# Editing a nanobody against an HNH endonuclease

Target HNH endonuclease: MKQCKTCLDVKPLSEFYTNGKQPSGKQKFKPSCMICEENDRRSFVEEKRRILSEMFGDSCSVCGYDRCSAALEFHHVDPSVKEIKPSSLINNFSSIERMLAEVDKCILVCANCHREIHACVV

Starting nanobody, the first template (numbered sequentially): QVQLVESGGGLVQPGGSLRLSCAASGIDFIEYSAGWYRQAPGKQRELVARSYLNGFIYYADSVKGRFTISRDNDKSTVYLQMNSLKPEDTAVYYCNIGGSGYSYGPYVDSWGQGTQVTVSS

Structure prediction before any mutation:
Amino acid sequence: MKQCKTCLDVKPLSEFYTNGKQPSGKQKFKPSCMICEENDRRSFVEEKRRILSEMFGDSCSVCGYDRCSAALEFHHVDPSVKEIKPSSLINNFSSIERMLAEVDKCILVCANCHREIHACVV
Amino acid sequence: QVQLVESGGGLVQPGGSLRLSCAASGIDFIEYSAGWYRQAPGKQRELVARSYLNGFIYYADSVKGRFTISRDNDKSTVYLQMNSLKPEDTAVYYCNIGGSGYSYGPYVDSWGQGTQVTVSS
């Protein structure tokens, strides 16, 4: 039995993710229940996406394509300073600071322009 | 050559204010993001505030509500207004200008020399 730190409901331990072990060997559990953890993750991802939309807009910086945001991708202007794919920093609990540092190296392009950049300029 | 000249640091009492300036030359300033970082002795350099293109501004949680970043594109200068200063704000403050260029210009990552800010009781 454990009280969720977020919703304050008392729930069975089966509703909490594990969080390593205490020095005694006892199983540790996360302070918030699984439902609250997923809601927190979803809210954090939504904030990241709002930030990215504010920074880059919702169109390809090369051709202006804007019909589908799912077709827009980040392109590293200088590949030698790429540390990680920006998509690996968005849909998780990676910090906003780390995401911003990586996308500041990028422009937003549609999938067609991105393929042309990699195929025709290299 | 990109050159960044920081100024406005100094010694101030807790609760006091300082305004840092970073004047840029040798770069098309409006094409790049600009920000302030700080490094206290024995600590890693940390982002304090950064002004991104299209107006997005990021503040570290430790400075929200006390510090304000702004830029003057006509003077190619980025500012940090620091109010309600605390001893924990003591550090060398560094200006950075960089990122990818607005018009697909080259990636830039340029740093100033640093200016000391000391908040002592």
């Amino acid at each position: 039995m454990k009280q969720c730190k977020t919703c304050l409901d008392v729930k069975p331990l089966s509703e909490f993710y594990t969080n390593g072990k205490q020095p005694s060997g006892k199983q540790k559990f996360k302070p918030s229940c699984m439902i609250c953890e997923e809601n927190d993750r979803r809210s954090f991802v939504e904030e990241k996406r709002r930030i990215l939309s504010e920074m880059f807009g919702d169109s390809c910086s090369v051709c202006g394509y804007d019909r589908c945001s799912a077709a827009l991708e980040f392109h590293h202007v200088d590949p030698s300073v790429k540390e990680i794919k920006p998509s690996s920093l968005i849909n998780n609990f990676s910090s906003i600071e780390r995401m911003l540092a990586e996308v500041d190296k990028c422009i937003l392009v549609c999938a067609n322009c991105h393929r042309e950049i990699h195929a025709c300029v290299v | 050559q990109v050159q960044l000249v920081e100024s406005g640091g100094g010694l101030v009492q807790p609760g006091g204010s300082l305004r840092l300036s970073c004047a840029a030359s040798g770069i098309d300033f409006i094409e790049y993001s600009a920000g302030w970082y700080r490094q206290a002795p024995g600590k890693q350099r940390e982002l304090v505030a950064r002004s991104y293109l299209n107006g997005f501004i990021y503040y570290a949680d430790s400075v929200k509500g006390r510090f304000t970043i702004s830029r003057d594109n006509d003077k190619s200068t980025v500012y940090l207004q620091m109010n309600s200063l605390k001893p924990e704000d003591t550090a060398v403050y560094y200006c950075n200008i960089g990122g990818s260029g607005y018009s697909y210009g080259p990636y830039v990552d340029s740093w100033g020399q640093g200016t000391q800010v000391t908040v002592s009781s």

All structures and binding effects here are computed, not measured, and reflect how a structure prediction model rates the interface.

## Design 1: Ser100 to Thr

In the binder's CDR3, Ser100 lies against target Val77 and Lys105 and hydrogen-bonds to the backbones of Asp104 and Cys106. What does an added methyl group do?

Result: The modelled interface improves, and this becomes the template. Thr100 keeps these contacts except the Cys106 bond, suggesting that nonpolar contact matters more here than that bond.

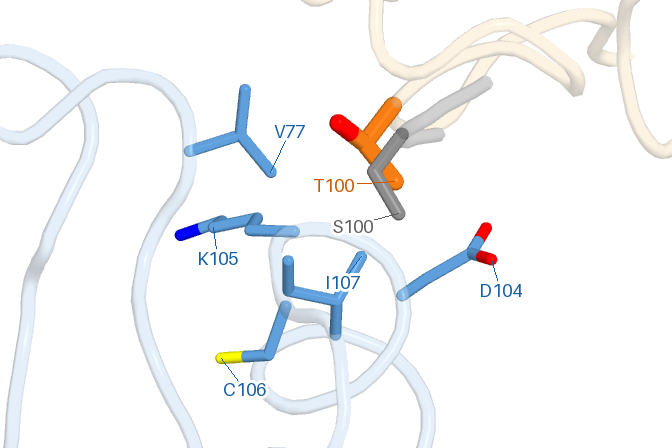
Ser100 to Thr beside target Val77, Asp104 and Lys105, with the old side chain gray, the new one orange and target residues blue. Throughout, dashed lines are the polar contacts of just the one model drawn; a bond that most other predictions lack is treated as absent in the text.

## Design 2: Ser33 to Arg, Tyr104 to Met, Tyr107 to Trp

CDR1's Ser33 hydrogen-bonds to target Asp104. In CDR3, Tyr104 touches target Ile107, while Tyr107 meets target Val81 and Lys105. How do these replacements fare together?

Result: Predicted affinity is much lower. Arg33 forms a salt bridge with target Asp104, and Met104 and Trp107 keep their predecessors' partners, so the contacts do not explain the drop.

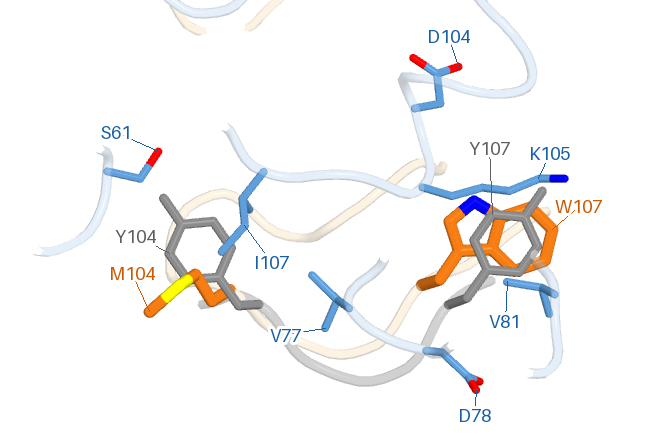
Tyr107 to Trp and Tyr104 to Met, with target Val81, Lys105 and Ile107.

## Design 3: Tyr52 to Asp, Tyr58 to Phe, Tyr107 to Leu

In CDR2, Tyr52 rests on target Met55, and Tyr58 on target Ile51, Ile96 and Leu100. Binder Tyr107 contacts target Val81 and Lys105. What follows from replacing all three tyrosines?

Result: This is a far poorer predicted binder, with no reliable placement on the target. Putting a charged aspartate against methionine may be costly, but no edit is tested separately here.

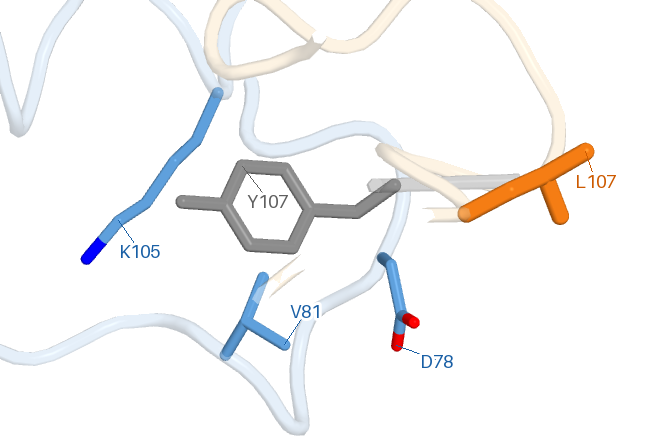
Tyr107 to Leu, laid onto the template's pose, near target Asp78, Val81 and Lys105.

## Design 4: Phe56 to Leu

CDR2's Phe56 sits against Ile51, Glu54 and Met55 on a target helix. How does a smaller hydrophobic side chain compare?

Result: The edit is computed to be strongly unfavorable, and the binding geometry becomes uncertain. With these neighbors, leucine may not make up for the ring's broad surface.

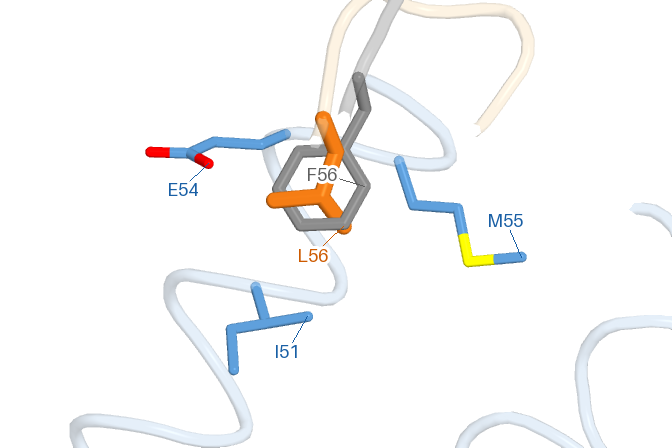
Phe56 to Leu beside target Ile51, Glu54 and Met55.

## Design 5: Asn54 to Arg, Phe56 to Leu, Thr100 to Ala

CDR2's Asn54 hydrogen-bonds to the backbones of target Glu54 and Met55, and binder Phe56 leans on that same helix. Binder Thr100 contacts target Val77, Asp104 and Lys105. What happens when all three change?

Result: The design is superior by the score and becomes the template. Arg54 lies against target Met55 and Phe56, Leu56 adds target Leu100 to the ring's former partners, and Ala100 adds contact with target Cys106. No single edit can take the credit, but leucine's poor showing alone suggests that its effect depends on the accompanying edits.

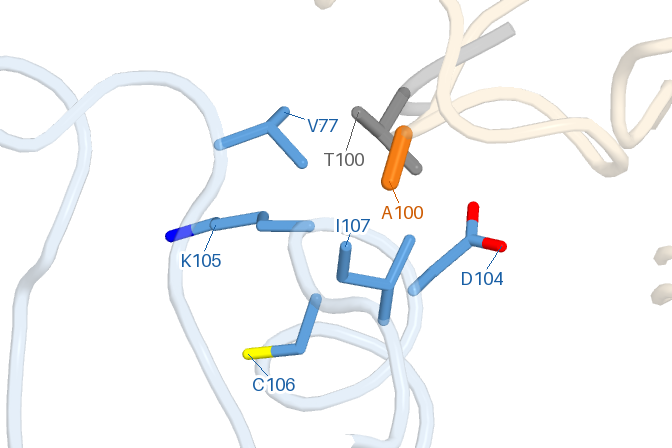
Thr100 to Ala among target Val77, Asp104, Lys105 and Cys106.

## Design 6: Tyr52 to Lys

Binder Tyr52 now touches target Met55, Leu100 and Asp104. What does a positive charge do in this mixed environment?

Result: The modelled interface deteriorates sharply, leaving no dependable pose. Any attraction to the aspartate probably cannot compensate for removing a ring from the methionine and leucine.

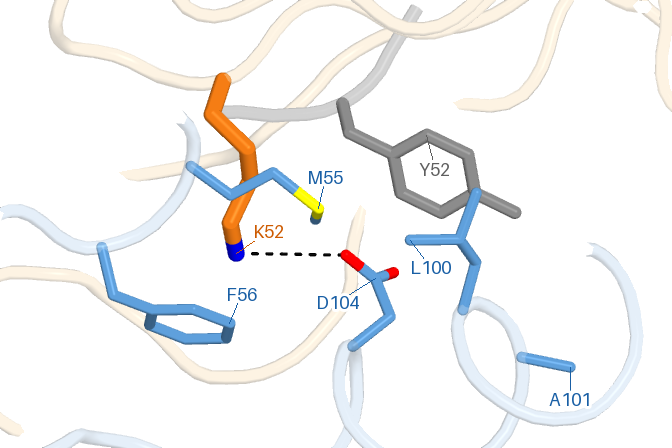
Tyr52 to Lys near target Met55, Leu100 and Asp104.

## Design 7: Ser103 to Gly

Ser103, in CDR3, has no persistent contact with the target. Does removing its side chain matter?

Result: Predicted affinity is higher, making this the template. Gly103 only grazes target Ile107, which binder Tyr104 no longer rests against. Elsewhere, binder Arg54 gains a hydrogen bond to target Phe56's backbone, and binder Tyr107 reaches target Val77. Glycine's backbone freedom may let the loop settle differently.

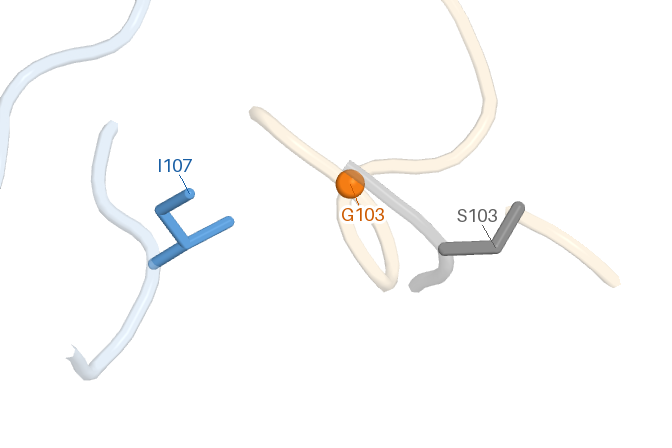
Ser103 to Gly near target Ile107.

## Design 8: Tyr58 to Phe

Binder Tyr58 covers Ile96, Glu97 and Leu100 on a target helix. What is its hydroxyl worth?

Result: Predicted affinity is essentially unchanged, and the template keeps tyrosine. Phe58 meets the same residues, so the ring appears to do the work.

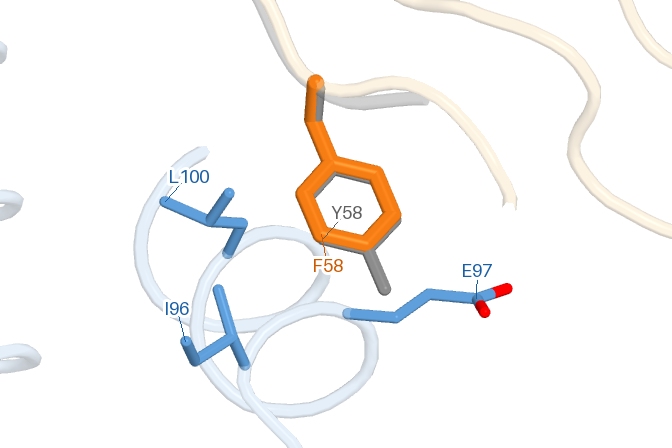
Tyr58 to Phe against target Ile96, Glu97 and Leu100.

## Design 9: Gly101 to Ala

CDR3's Gly101 brushes target Cys106 and Ile107. How does the loop respond to a methyl group?

Result: The design is inferior by the score. Ala101 skims only target Ile107, and binder Arg54 loses its hydrogen bond to the target backbone. Alanine may restrict the loop while adding little contact.

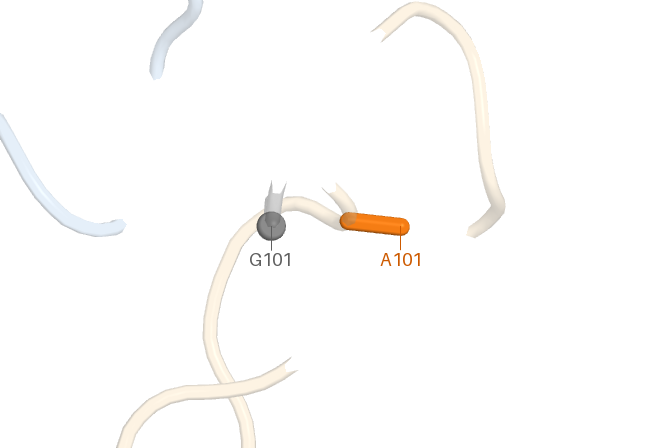
Gly101 to Ala, with no target residue close enough to be drawn.

## Design 10: Tyr52 to Phe

Binder Tyr52 lies against target Met55, Leu100 and Asp104. What happens if this ring loses its hydroxyl?

Result: The edit is computed to be highly unfavorable. Phe52 keeps the same partners, but binder Leu53 loses target Met55, and binder Leu56 loses target Ile51 and Leu100. The hydroxyl may help seat CDR2, although no hydrogen bond to the target accounts for this.

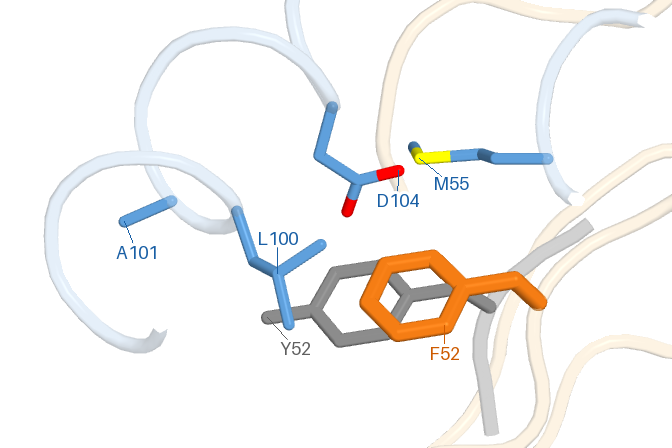
Tyr52 to Phe beside target Met55, Leu100 and Asp104.

## Design 11: Arg54 to Gln

Binder Arg54 rests on Phe56 at the end of a target helix and hydrogen-bonds to its backbone. How does a neutral amide compare?

Result: A much poorer predicted binder emerges. Gln54 bonds to target Met55's backbone instead and leaves the phenylalanine, while binder Leu56 loses target Leu100. Arginine's reach and flat, charged tip may both matter.

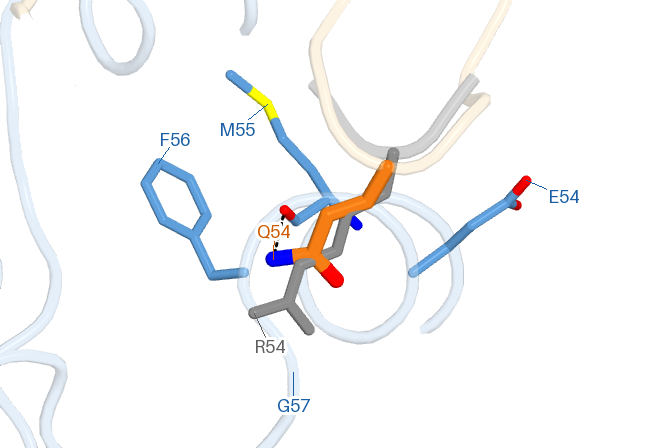
Arg54 to Gln near target Glu54, Met55, Phe56 and Gly57.

## Design 12: Ser33 to Asn, Gly101 to Ala, Tyr107 to Arg

Binder Ser33 bonds to target Asp104, Gly101 lightly touches target Cys106 and Ile107, and Tyr107 spans target Val77, Asp78, Val81 and Lys105. What is the combined effect?

Result: Predicted affinity is far lower, and the model cannot place the binder with confidence. Ala101 is already unfavorable alone, and Arg107 may suit the valines and lysine poorly, but their shares of the loss, and that of Asn33, are unknown.

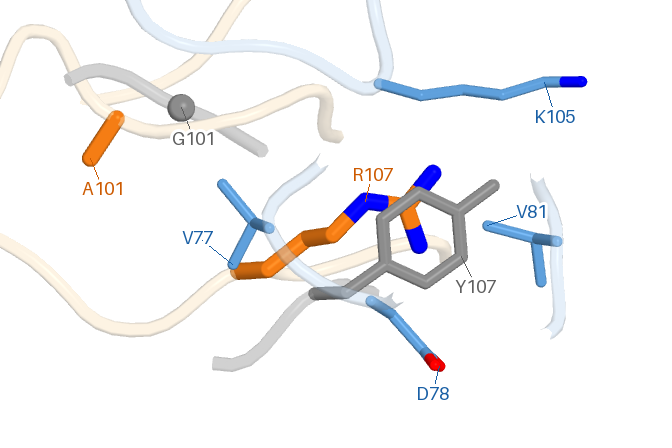
Tyr107 to Arg and Gly101 to Ala, with target Val77, Asp78, Val81 and Lys105.

## Design 13: Ala100 to Ser

Binder Ala100 nestles against target Val77, Lys105 and Cys106, with a backbone hydrogen bond to target Asp104. What does restoring the original serine do?

Result: The modelled interface deteriorates. Ser100 regains its bond to target Cys106's backbone, but binder Arg54 loses its backbone bond and binder Tyr107 leaves target Val77. Since threonine and alanine each outperform serine, a methyl group seems more useful here than that extra bond.

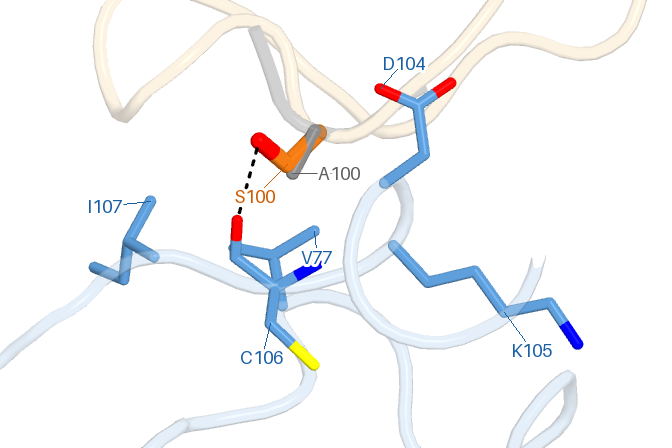
Ala100 to Ser among target Val77, Asp104, Lys105 and Cys106.

## Design 14: Tyr58 to Lys

Binder Tyr58 touches target Glu97 as well as Ile96 and Leu100. What comes of offering the glutamate an opposite charge?

Result: By the score, the design is greatly inferior. Lys58 contacts only target Leu100 and forms no salt bridge, while binder Leu53 loses target Met55. Given phenylalanine's neutral outcome, the missing ring is the likely cause.

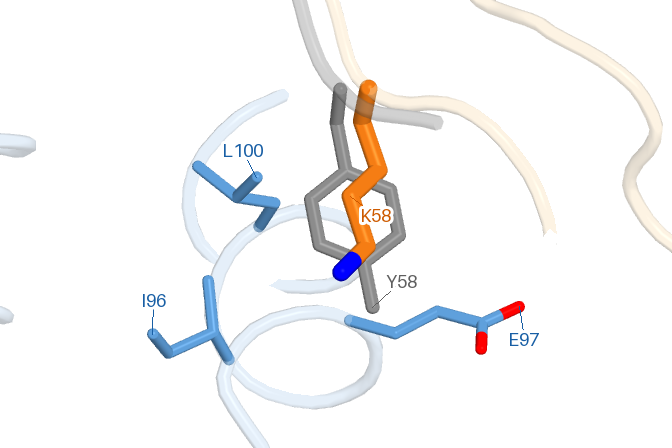
Tyr58 to Lys near target Ile96, Glu97 and Leu100.

## Design 15: Arg54 to Lys

Binder Arg54 engages target Phe56 through both packing and a backbone hydrogen bond. How does another positive residue fare?

Result: Predicted affinity falls steeply. Lys54 makes only glancing contact with target Glu54 through Gly57. Charge alone appears insufficient, and arginine's guanidinium group probably supplies a shape and bonding pattern that both lysine and glutamine lack.

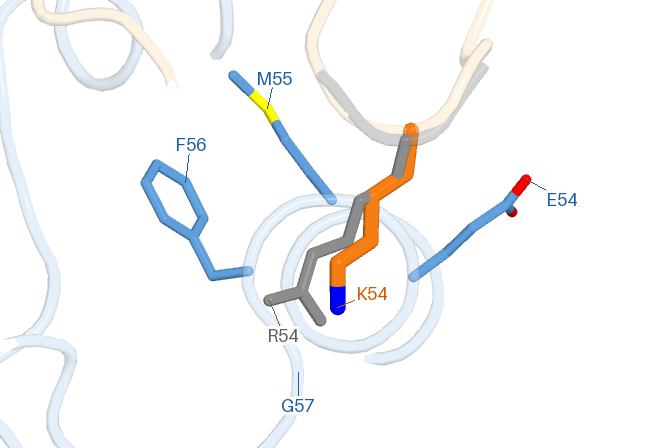
Arg54 to Lys near target Glu54, Met55, Phe56 and Gly57.

## The final template

Design 7 is the best overall, a far better predicted binder than the start, with a confidently modelled interface. It carries Asn54 to Arg, Phe56 to Leu, Ser100 to Ala and Ser103 to Gly.

Final sequence: QVQLVESGGGLVQPGGSLRLSCAASGIDFIEYSAGWYRQAPGKQRELVARSYLRGLIYYADSVKGRFTISRDNDKSTVYLQMNSLKPEDTAVYYCNIGGAGYGYGPYVDSWGQGTQVTVSS

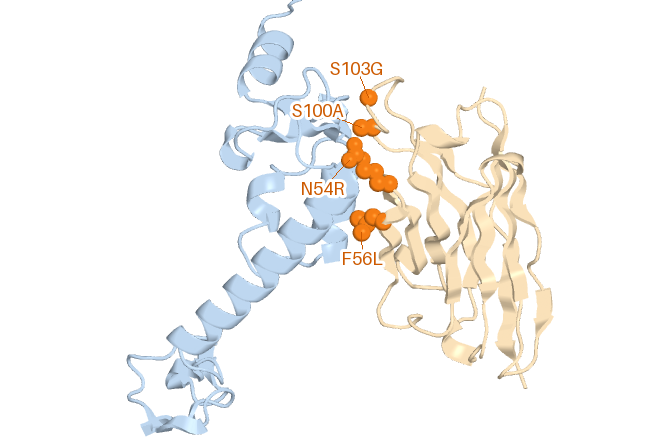
The final complex, with the target pale blue, the binder pale orange and side chains that differ from the start as orange spheres.

## What this target wants from a binder

The predictions favor a CDR2 that covers the target's hydrophobic helical surface around Ile51, Met55, Ile96 and Leu100. That means tyrosine at binder position 52, an aromatic ring at 58, and arginine over glutamine or lysine at 54. Leu56 is supported only alongside Arg54 and Ala100.

In CDR3, they favor a small, methyl-bearing residue at 100 and glycines at 101 and 103. Binder Tyr107 covers target Val77 and Val81, while binder Ser33 and Arg50 offer a hydrogen bond and a salt bridge to target Asp104. None of these three is edited alone, so their individual importance is uncertain.

The predictions argue against trading the CDR2 rings for charges, or assuming that a conservative edit is harmless. The tyrosine hydroxyl that seems dispensable at binder position 58 appears important at 52.